The target is a STAS domain-containing protein from Streptomyces, possibly just one domain of it, and the binder is a nanobody. All structures and outcomes here are computed rather than measured, so real binding may differ.

Target sequence: MPHADGLRVNMIADCDACAVVRVSGALDHAGEQFFRTTMGGHVDAGYRYVVLDCSALVYCNSRGLNCLLGLHWLLSRRRGRLLLACVGRRVLWMLEHTGSKEVLAVFPTVTRALASLPVAHRPTWPPPHPVSAGPGA

Starting nanobody: QVQLVESGGGLVQPGGSLRLSCAASRSISDFFMMGWYRQAPGKERESVASHYYGVGSFYADSVKGRFTISRDNAKNTVYLQMNSLKPEDTAVYYCTTVRRENLERSWGQGTQVTVSS

The two are predicted to dock like this:
Amino acid sequence: MPHADGLRVNMIADCDACAVVRVSGALDHAGEQFFRTTMGGHVDAGYRYVVLDCSALVYCNSRGLNCLLGLHWLLSRRRGRLLLACVGRRVLWMLEHTGSKEVLAVFPTVTRALASLPVAHRPTWPPPHPVSAGPGA
Amino acid sequence: QVQLVESGGGLVQPGGSLRLSCAASRSISDFFMMGWYRQAPGKERESVASHYYGVGSFYADSVKGRFTISRDNAKNTVYLQMNSLKPEDTAVYYCTTVRRENLERSWGQGTQVTVSS
């Protein structure tokens, strides 16, 4: 099921330095280039803090984990942070089992992830208007 | 199954250096991750340095700038260069790996590092 749905990556809130981005579907070999390109663009645009809303991320394999670790690396070089929110049980198990949870910051909710940032870097949450779902990759 | 053998631990004075080695029974290219953890008496085991193949290396804040993880693929060995050692670095250091194909984690037996005058 996750491999058949593809990957969607949608910004659902932002401010000057922080983006909240929803990741939906499967993060694997098929979605990895789209993920890297899309998120790389956000980092190049100046977002230093990225909250990934993982509530709809139903599948992630070792290539997907590499994507998350790669994004963390990129943000860390810019003195930013990657924050994972709403990670499902299966993906959380993978993060724990691989030791990746000791590198990647994980939060139960987007609200809790944003609370770990200085107030100046917190976008309005929830957003005042619903964000349209974009086409998946 | 992966066998991991650590070496290079010992007693060193503050400000000194040590190089830990971890020889693996499988090709390093088979791993998703190789890294070093440490455990001081009465404390939980903590990550020190991790290398994620194809991505890069990550370090605990307490060791950044002082410790460097590296590897020698021909020898199937990963290293931890530890410089500017402090008494707080005293611990048993464990090598660990996660296999790429099945995400199986393996641990070495550990090597003692003691930093004291």

Numbering runs sequentially along each chain, not by an antibody scheme. The target's site is mostly helical, with one stretch running from S62 through L69 to W73 and another from M94 to V103.

At the start, the binder's F32 in CDR1 lies against both stretches. CDR2 covers the target's N66, L69, H72, W73 and V103, while CDR3 meets M94, H97 and T98. The binder's framework residues Y37 and S47 reach the target's E102. Each round mutates the best design so far, called the reference.

## Round 1: position 103

Problem: Before L to N at position 103 in CDR3 goes on the order sheet, does it hurt predicted binding?

Solution: Yes, it suffers badly. In the reference, the binder's L103 rests on the target's M94 and T98, and its backbone hydrogen-bonds to H97. With N, no reliable pose emerges. A small polar amide probably cannot replace leucine's nonpolar contact.

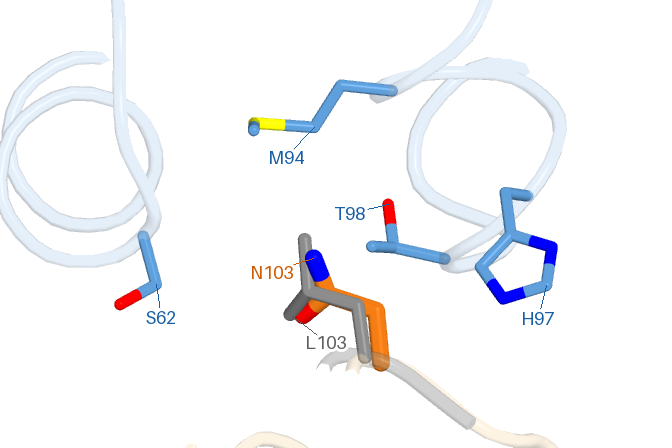
L to N at position 103 beside the target's M94, H97 and T98, with the old side chain gray, the new one orange and target residues blue. These views use one predicted model apiece and draw its polar contacts as dashes; some don't hold up in repeat predictions, and the text doesn't count them.

## Round 2: position 32

Problem: Does F to L at position 32 in CDR1 affect how the nanobody is predicted to bind?

Solution: It doesn't appear to, and the reference stays. F32 lies against the target's S62, L65, N66, L69 and T98, whereas L keeps only S62 and T98. The binder's Y52 also picks up the target's S100. Leucine seems to supply enough nonpolar bulk despite its shorter reach.

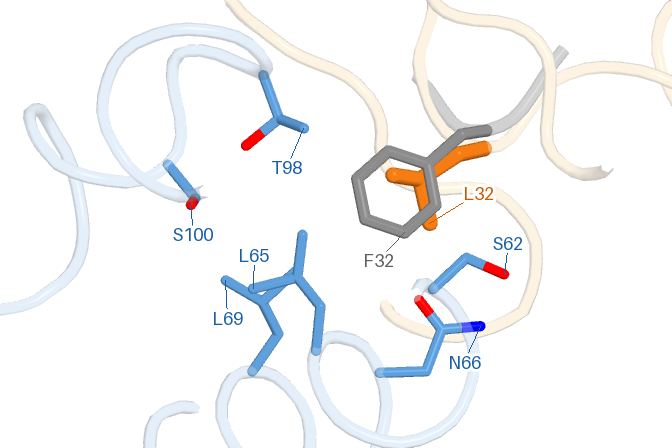
F to L at position 32, with the target's S62, L65, N66, L69 and T98.

## Round 3: position 103

Problem: Does L to H at position 103 leave the target bound more firmly in the prediction?

Solution: No, less firmly. H keeps leucine's contact with the target's M94 and T98 and adds a hydrogen bond to S62. However, both its backbone bond to H97 and the binder's R105 bond to that residue disappear. The new bond apparently does not repay those losses.

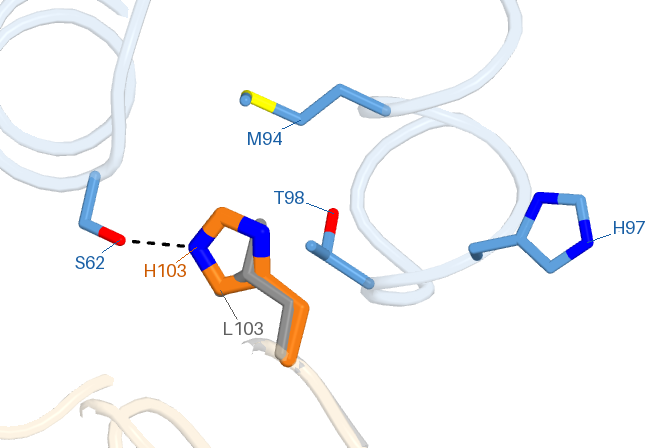
L to H at position 103, with the target's S62, M94, H97 and T98.

## Round 4: position 32

Problem: Before we order F to S at position 32, is it expected to harm binding?

Solution: Yes, severely, and the complex can no longer be placed with confidence. Serine is tiny and polar, so it probably leaves bare the patch around the target's L65 and L69 that the ring covers.

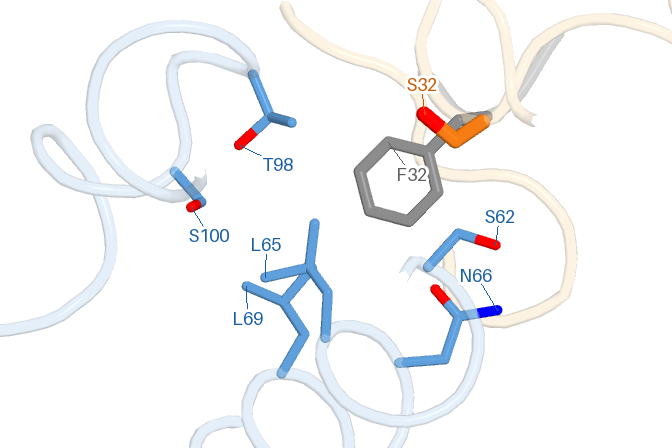
F to S at position 32, near the target's L65, N66, L69 and T98.

## Round 5: position 57

Problem: Does S to T at position 57 in CDR2 alter modelled binding?

Solution: It seems to: predicted binding improves greatly, and this becomes the reference. Both S and T only graze the target's W73, so direct contact does not explain the gain. Nearby, the binder's Y52 gains W73, while F58 leaves H72 and W73 for E102. Threonine's branched side chain may settle the loop differently.

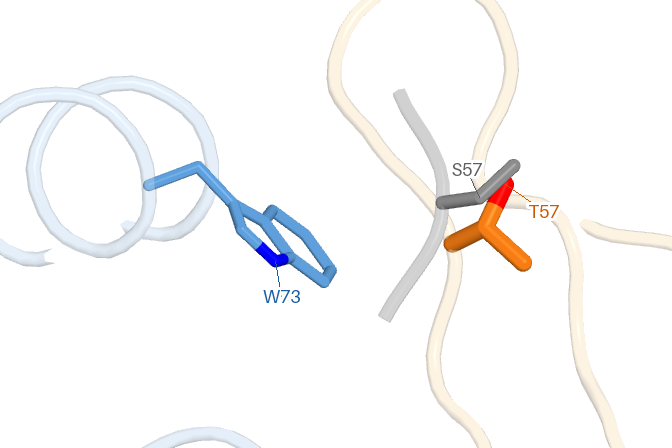
S to T at position 57, beside the target's W73.

## Round 6: positions 32 and 52

Problem: Do F to L at position 32 and Y to W at position 52 in CDR2 give a firmer predicted hold?

Solution: No, about as firm, so neither is kept. L32 only brushes the target's L65 and N66, giving up the ring's fuller contact. W52 retains the target's L69, W73 and V103, loses tyrosine's hydrogen bond to the G99 backbone, and spreads over T98, G99 and S100. A gain may offset a loss, but the pair cannot tell us.

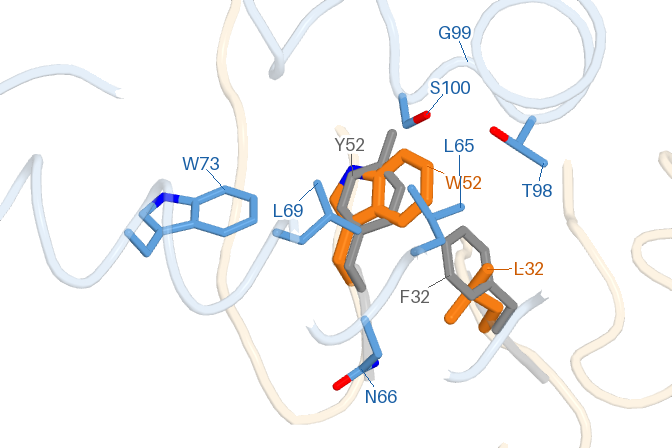
Y to W at position 52 and F to L at position 32, with the target's L65, L69, W73 and G99.

## Round 7: positions 32 and 57

Problem: Before ordering F to D at position 32 with T to K at position 57, should we expect binding to suffer?

Solution: Yes, predicted binding falls sharply, with no trustworthy pose. D puts a charge where F32 covers the target's L65 and L69, which is probably costly. K replaces a threonine that hardly meets the target's W73. Either mutation could contribute.

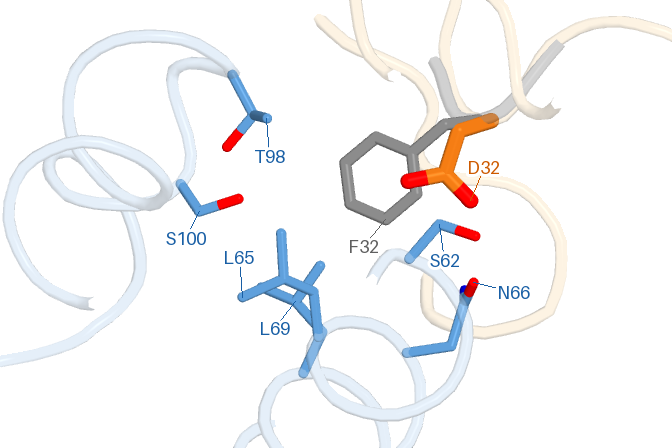
F to D at position 32, with the variant laid onto the earlier design's pose near the target's L65, N66 and L69.

## Round 8: positions 52 and 56

Problem: Do Y to F at position 52 and G to D at position 56, both in CDR2, change predicted binding?

Solution: They seem to: it improves, and both enter the reference. F52 lacks the hydroxyl that bonds to the target's G99 backbone, but rests on G99 and S100 as well as L69, W73 and V103. Where glycine only skims the target's W73, D56 lies against it and forms a salt bridge with R77.

The binder's F58 also regains W73 and its R100 bonds to N66, while R105 loses its bond to T98. The charge pairing plausibly helps, though neither mutation is tested alone.

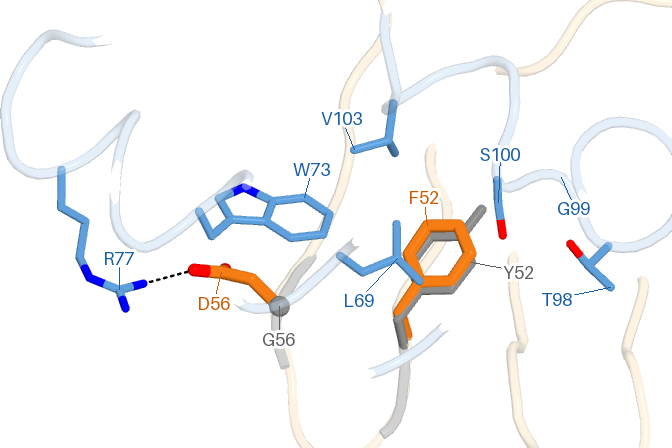
Y to F at position 52 and G to D at position 56, with the target's L69, W73, R77 and G99.

## Round 9: position 103

Problem: I'm curious whether L to R at position 103 holds the target more firmly in the model. Does it?

Solution: No, far less firmly, and no dependable pose is found. The binder's L103 sits on the target's T98, with its backbone bonded to H97. A long, charged arginine probably fits this spot poorly.

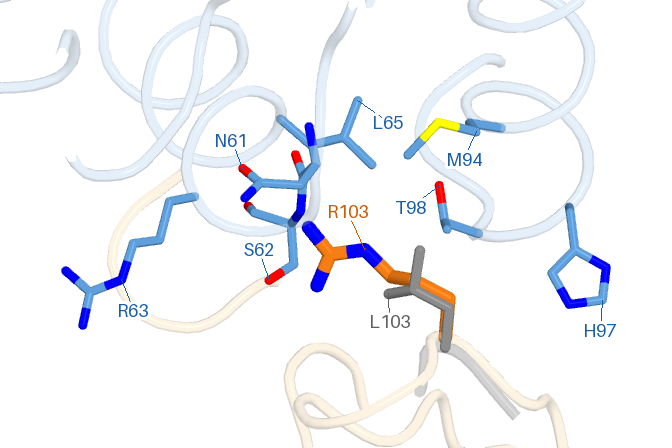
L to R at position 103, with the variant laid onto the earlier design's pose near the target's M94, H97 and T98.

## Round 10: position 32

Problem: Before F to V at position 32 is ordered, does it damage predicted binding?

Solution: Yes, heavily. V scarcely reaches the target's L65, N66 and L69, and loses T98. The binder's F52 also leaves W73, and V55 leaves N66. New hydrogen bonds, from the binder's S47 and S50 to E102 and from D56 to H72, do not rescue it. Since leucine is tolerated, valine is probably too short.

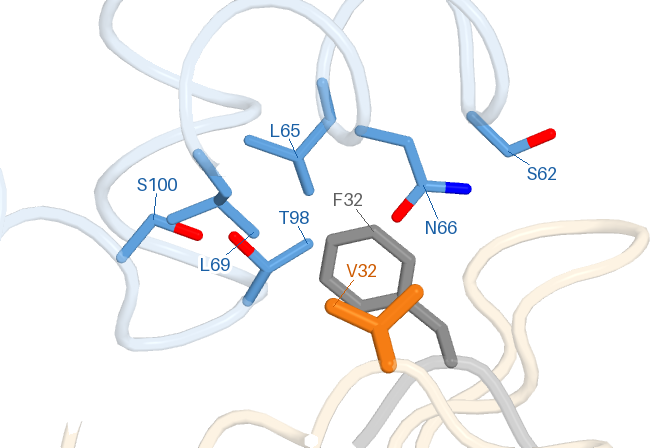
F to V at position 32, with the target's L65, N66, L69 and T98.

## Round 11: positions 55 and 57

Problem: Do V to M at position 55 and T to I at position 57, both in CDR2, affect computed binding?

Solution: They seem to: it weakens greatly. M55 keeps valine's contact with the target's L69 and W73 but loses N66, and the binder's R100 no longer bonds to N66 either. I57, like threonine, is at the fringe of W73. Extra length at 55 or the missing hydroxyl at 57 might disturb the loop, but their effects cannot be separated.

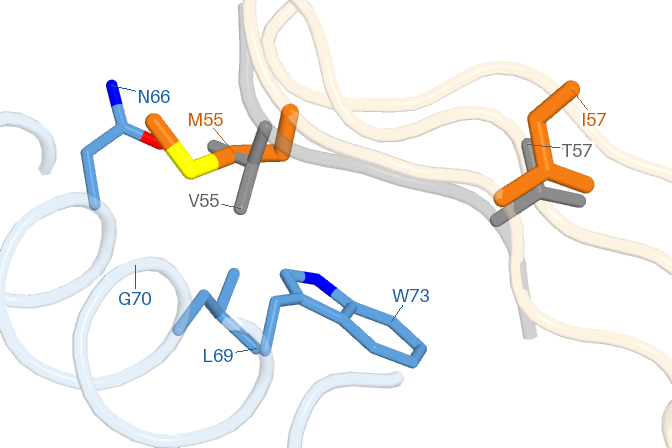
V to M at position 55 and T to I at position 57, with the target's N66, L69 and W73.

## Round 12: position 52

Problem: Is F to W at position 52 predicted to grip the target more firmly than the reference?

Solution: Yes, more firmly, and it is carried forward. W keeps the target's L69, G99, S100 and V103, gives up W73, and hydrogen-bonds to E102. The binder's S47 and S50 also bond to E102, and D56 to H72, although F32 loses T98 and V55 loses N66.

Tryptophan probably suits this spot by combining a broad nonpolar face with a ring NH that can donate a hydrogen bond. Unlike in round 6, it now accompanies F32 and D56.

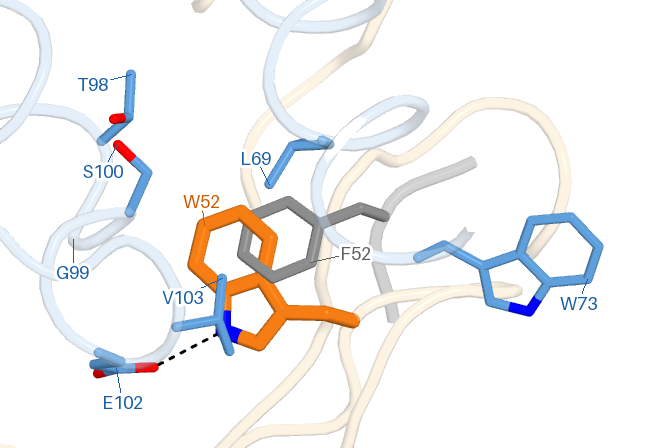
F to W at position 52, with the target's L69, G99, S100, E102 and V103.

## Round 13: position 55

Problem: Before V to F at position 55 joins the order, does it hurt modelled binding?

Solution: Yes, by a wide margin. V touches only the target's L69, while F also reaches N66, G70 and W73. Yet the binder's S47, S50 and W52 all lose their hydrogen bonds to E102. The bulky ring probably shifts the binder, so more contact here comes with a poorer fit elsewhere.

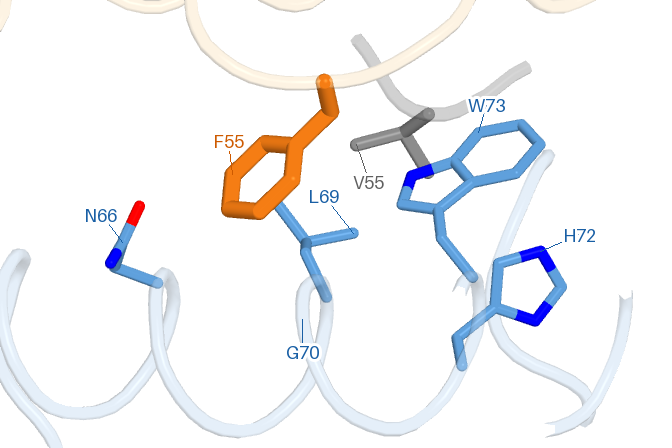
V to F at position 55, with the target's N66, L69, G70 and W73.

## Round 14: position 32

Problem: Does F to Y at position 32 make a difference to predicted binding?

Solution: It seems to: binding is expected to weaken sharply. Y keeps the ring's contact with the target's L65, N66 and L69, and hydrogen-bonds to the side chain and backbone of S62. These contacts do not explain the drop, though the hydroxyl may be costly to bury.

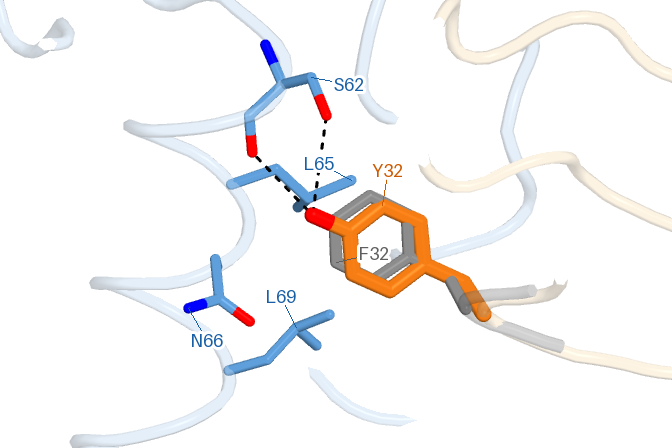
F to Y at position 32, with the target's S62, L65, N66 and L69.

## Round 15: position 103

Problem: Does L to M at position 103 leave the target more firmly bound in the prediction?

Solution: No, far less firmly. The binder's L103 nestles against the target's S62, M94 and T98, with its backbone bonded to H97, whereas M yields no convincing pose. Methionine is also nonpolar, so leucine's branched shape probably matters too.

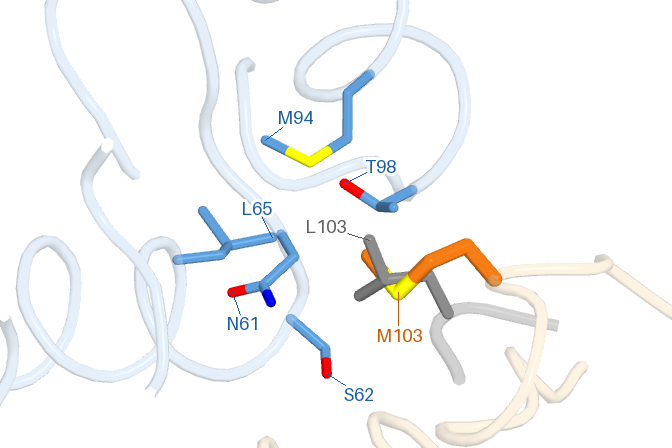
L to M at position 103, with the target's S62, M94 and T98.

## What this target wants

The best design comes from round 12 and is predicted to bind far better than the start, with a confidently modelled interface. It carries Y to W at position 52, G to D at position 56 and S to T at position 57.

Final nanobody: QVQLVESGGGLVQPGGSLRLSCAASRSISDFFMMGWYRQAPGKERESVASHWYGVDTFYADSVKGRFTISRDNAKNTVYLQMNSLKPEDTAVYYCTTVRRENLERSWGQGTQVTVSS

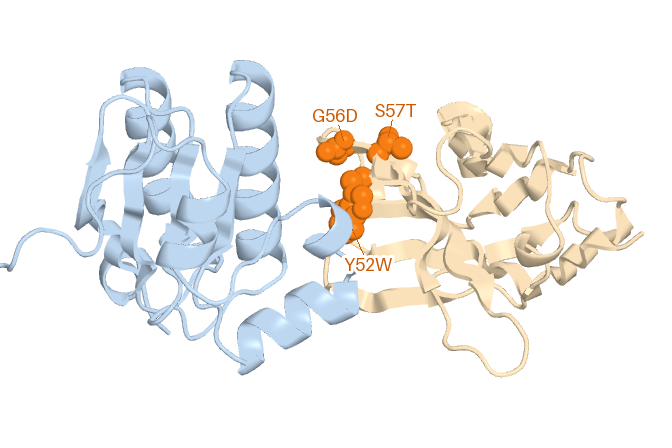
The whole final complex, with the target pale blue, the binder pale orange and the side chains that differ from the start as orange spheres.

The predictions favor well-fitted nonpolar side chains at binder positions 32 and 103. Position 32 suits F against the target's L65 and L69; L is tolerated, but smaller or more polar residues, even Y, fare badly. Position 103 suits L against the target's M94 and T98, ahead of N, H, R and M.

In CDR2, they favor W at 52, covering the target's L69 and V103 and bonding to E102, with a compact V at 55 and T at 57. D at 56, near the target's H72, is part of the best design, though its own contribution is not isolated. Support comes from the binder's S47 and S50 at E102, R100 at S62 and N66, and R105 at the backbone of H97 and T98.

The predictions argue against extra bulk at 55, and against accepting a new hydrogen bond at the cost of a good nonpolar fit.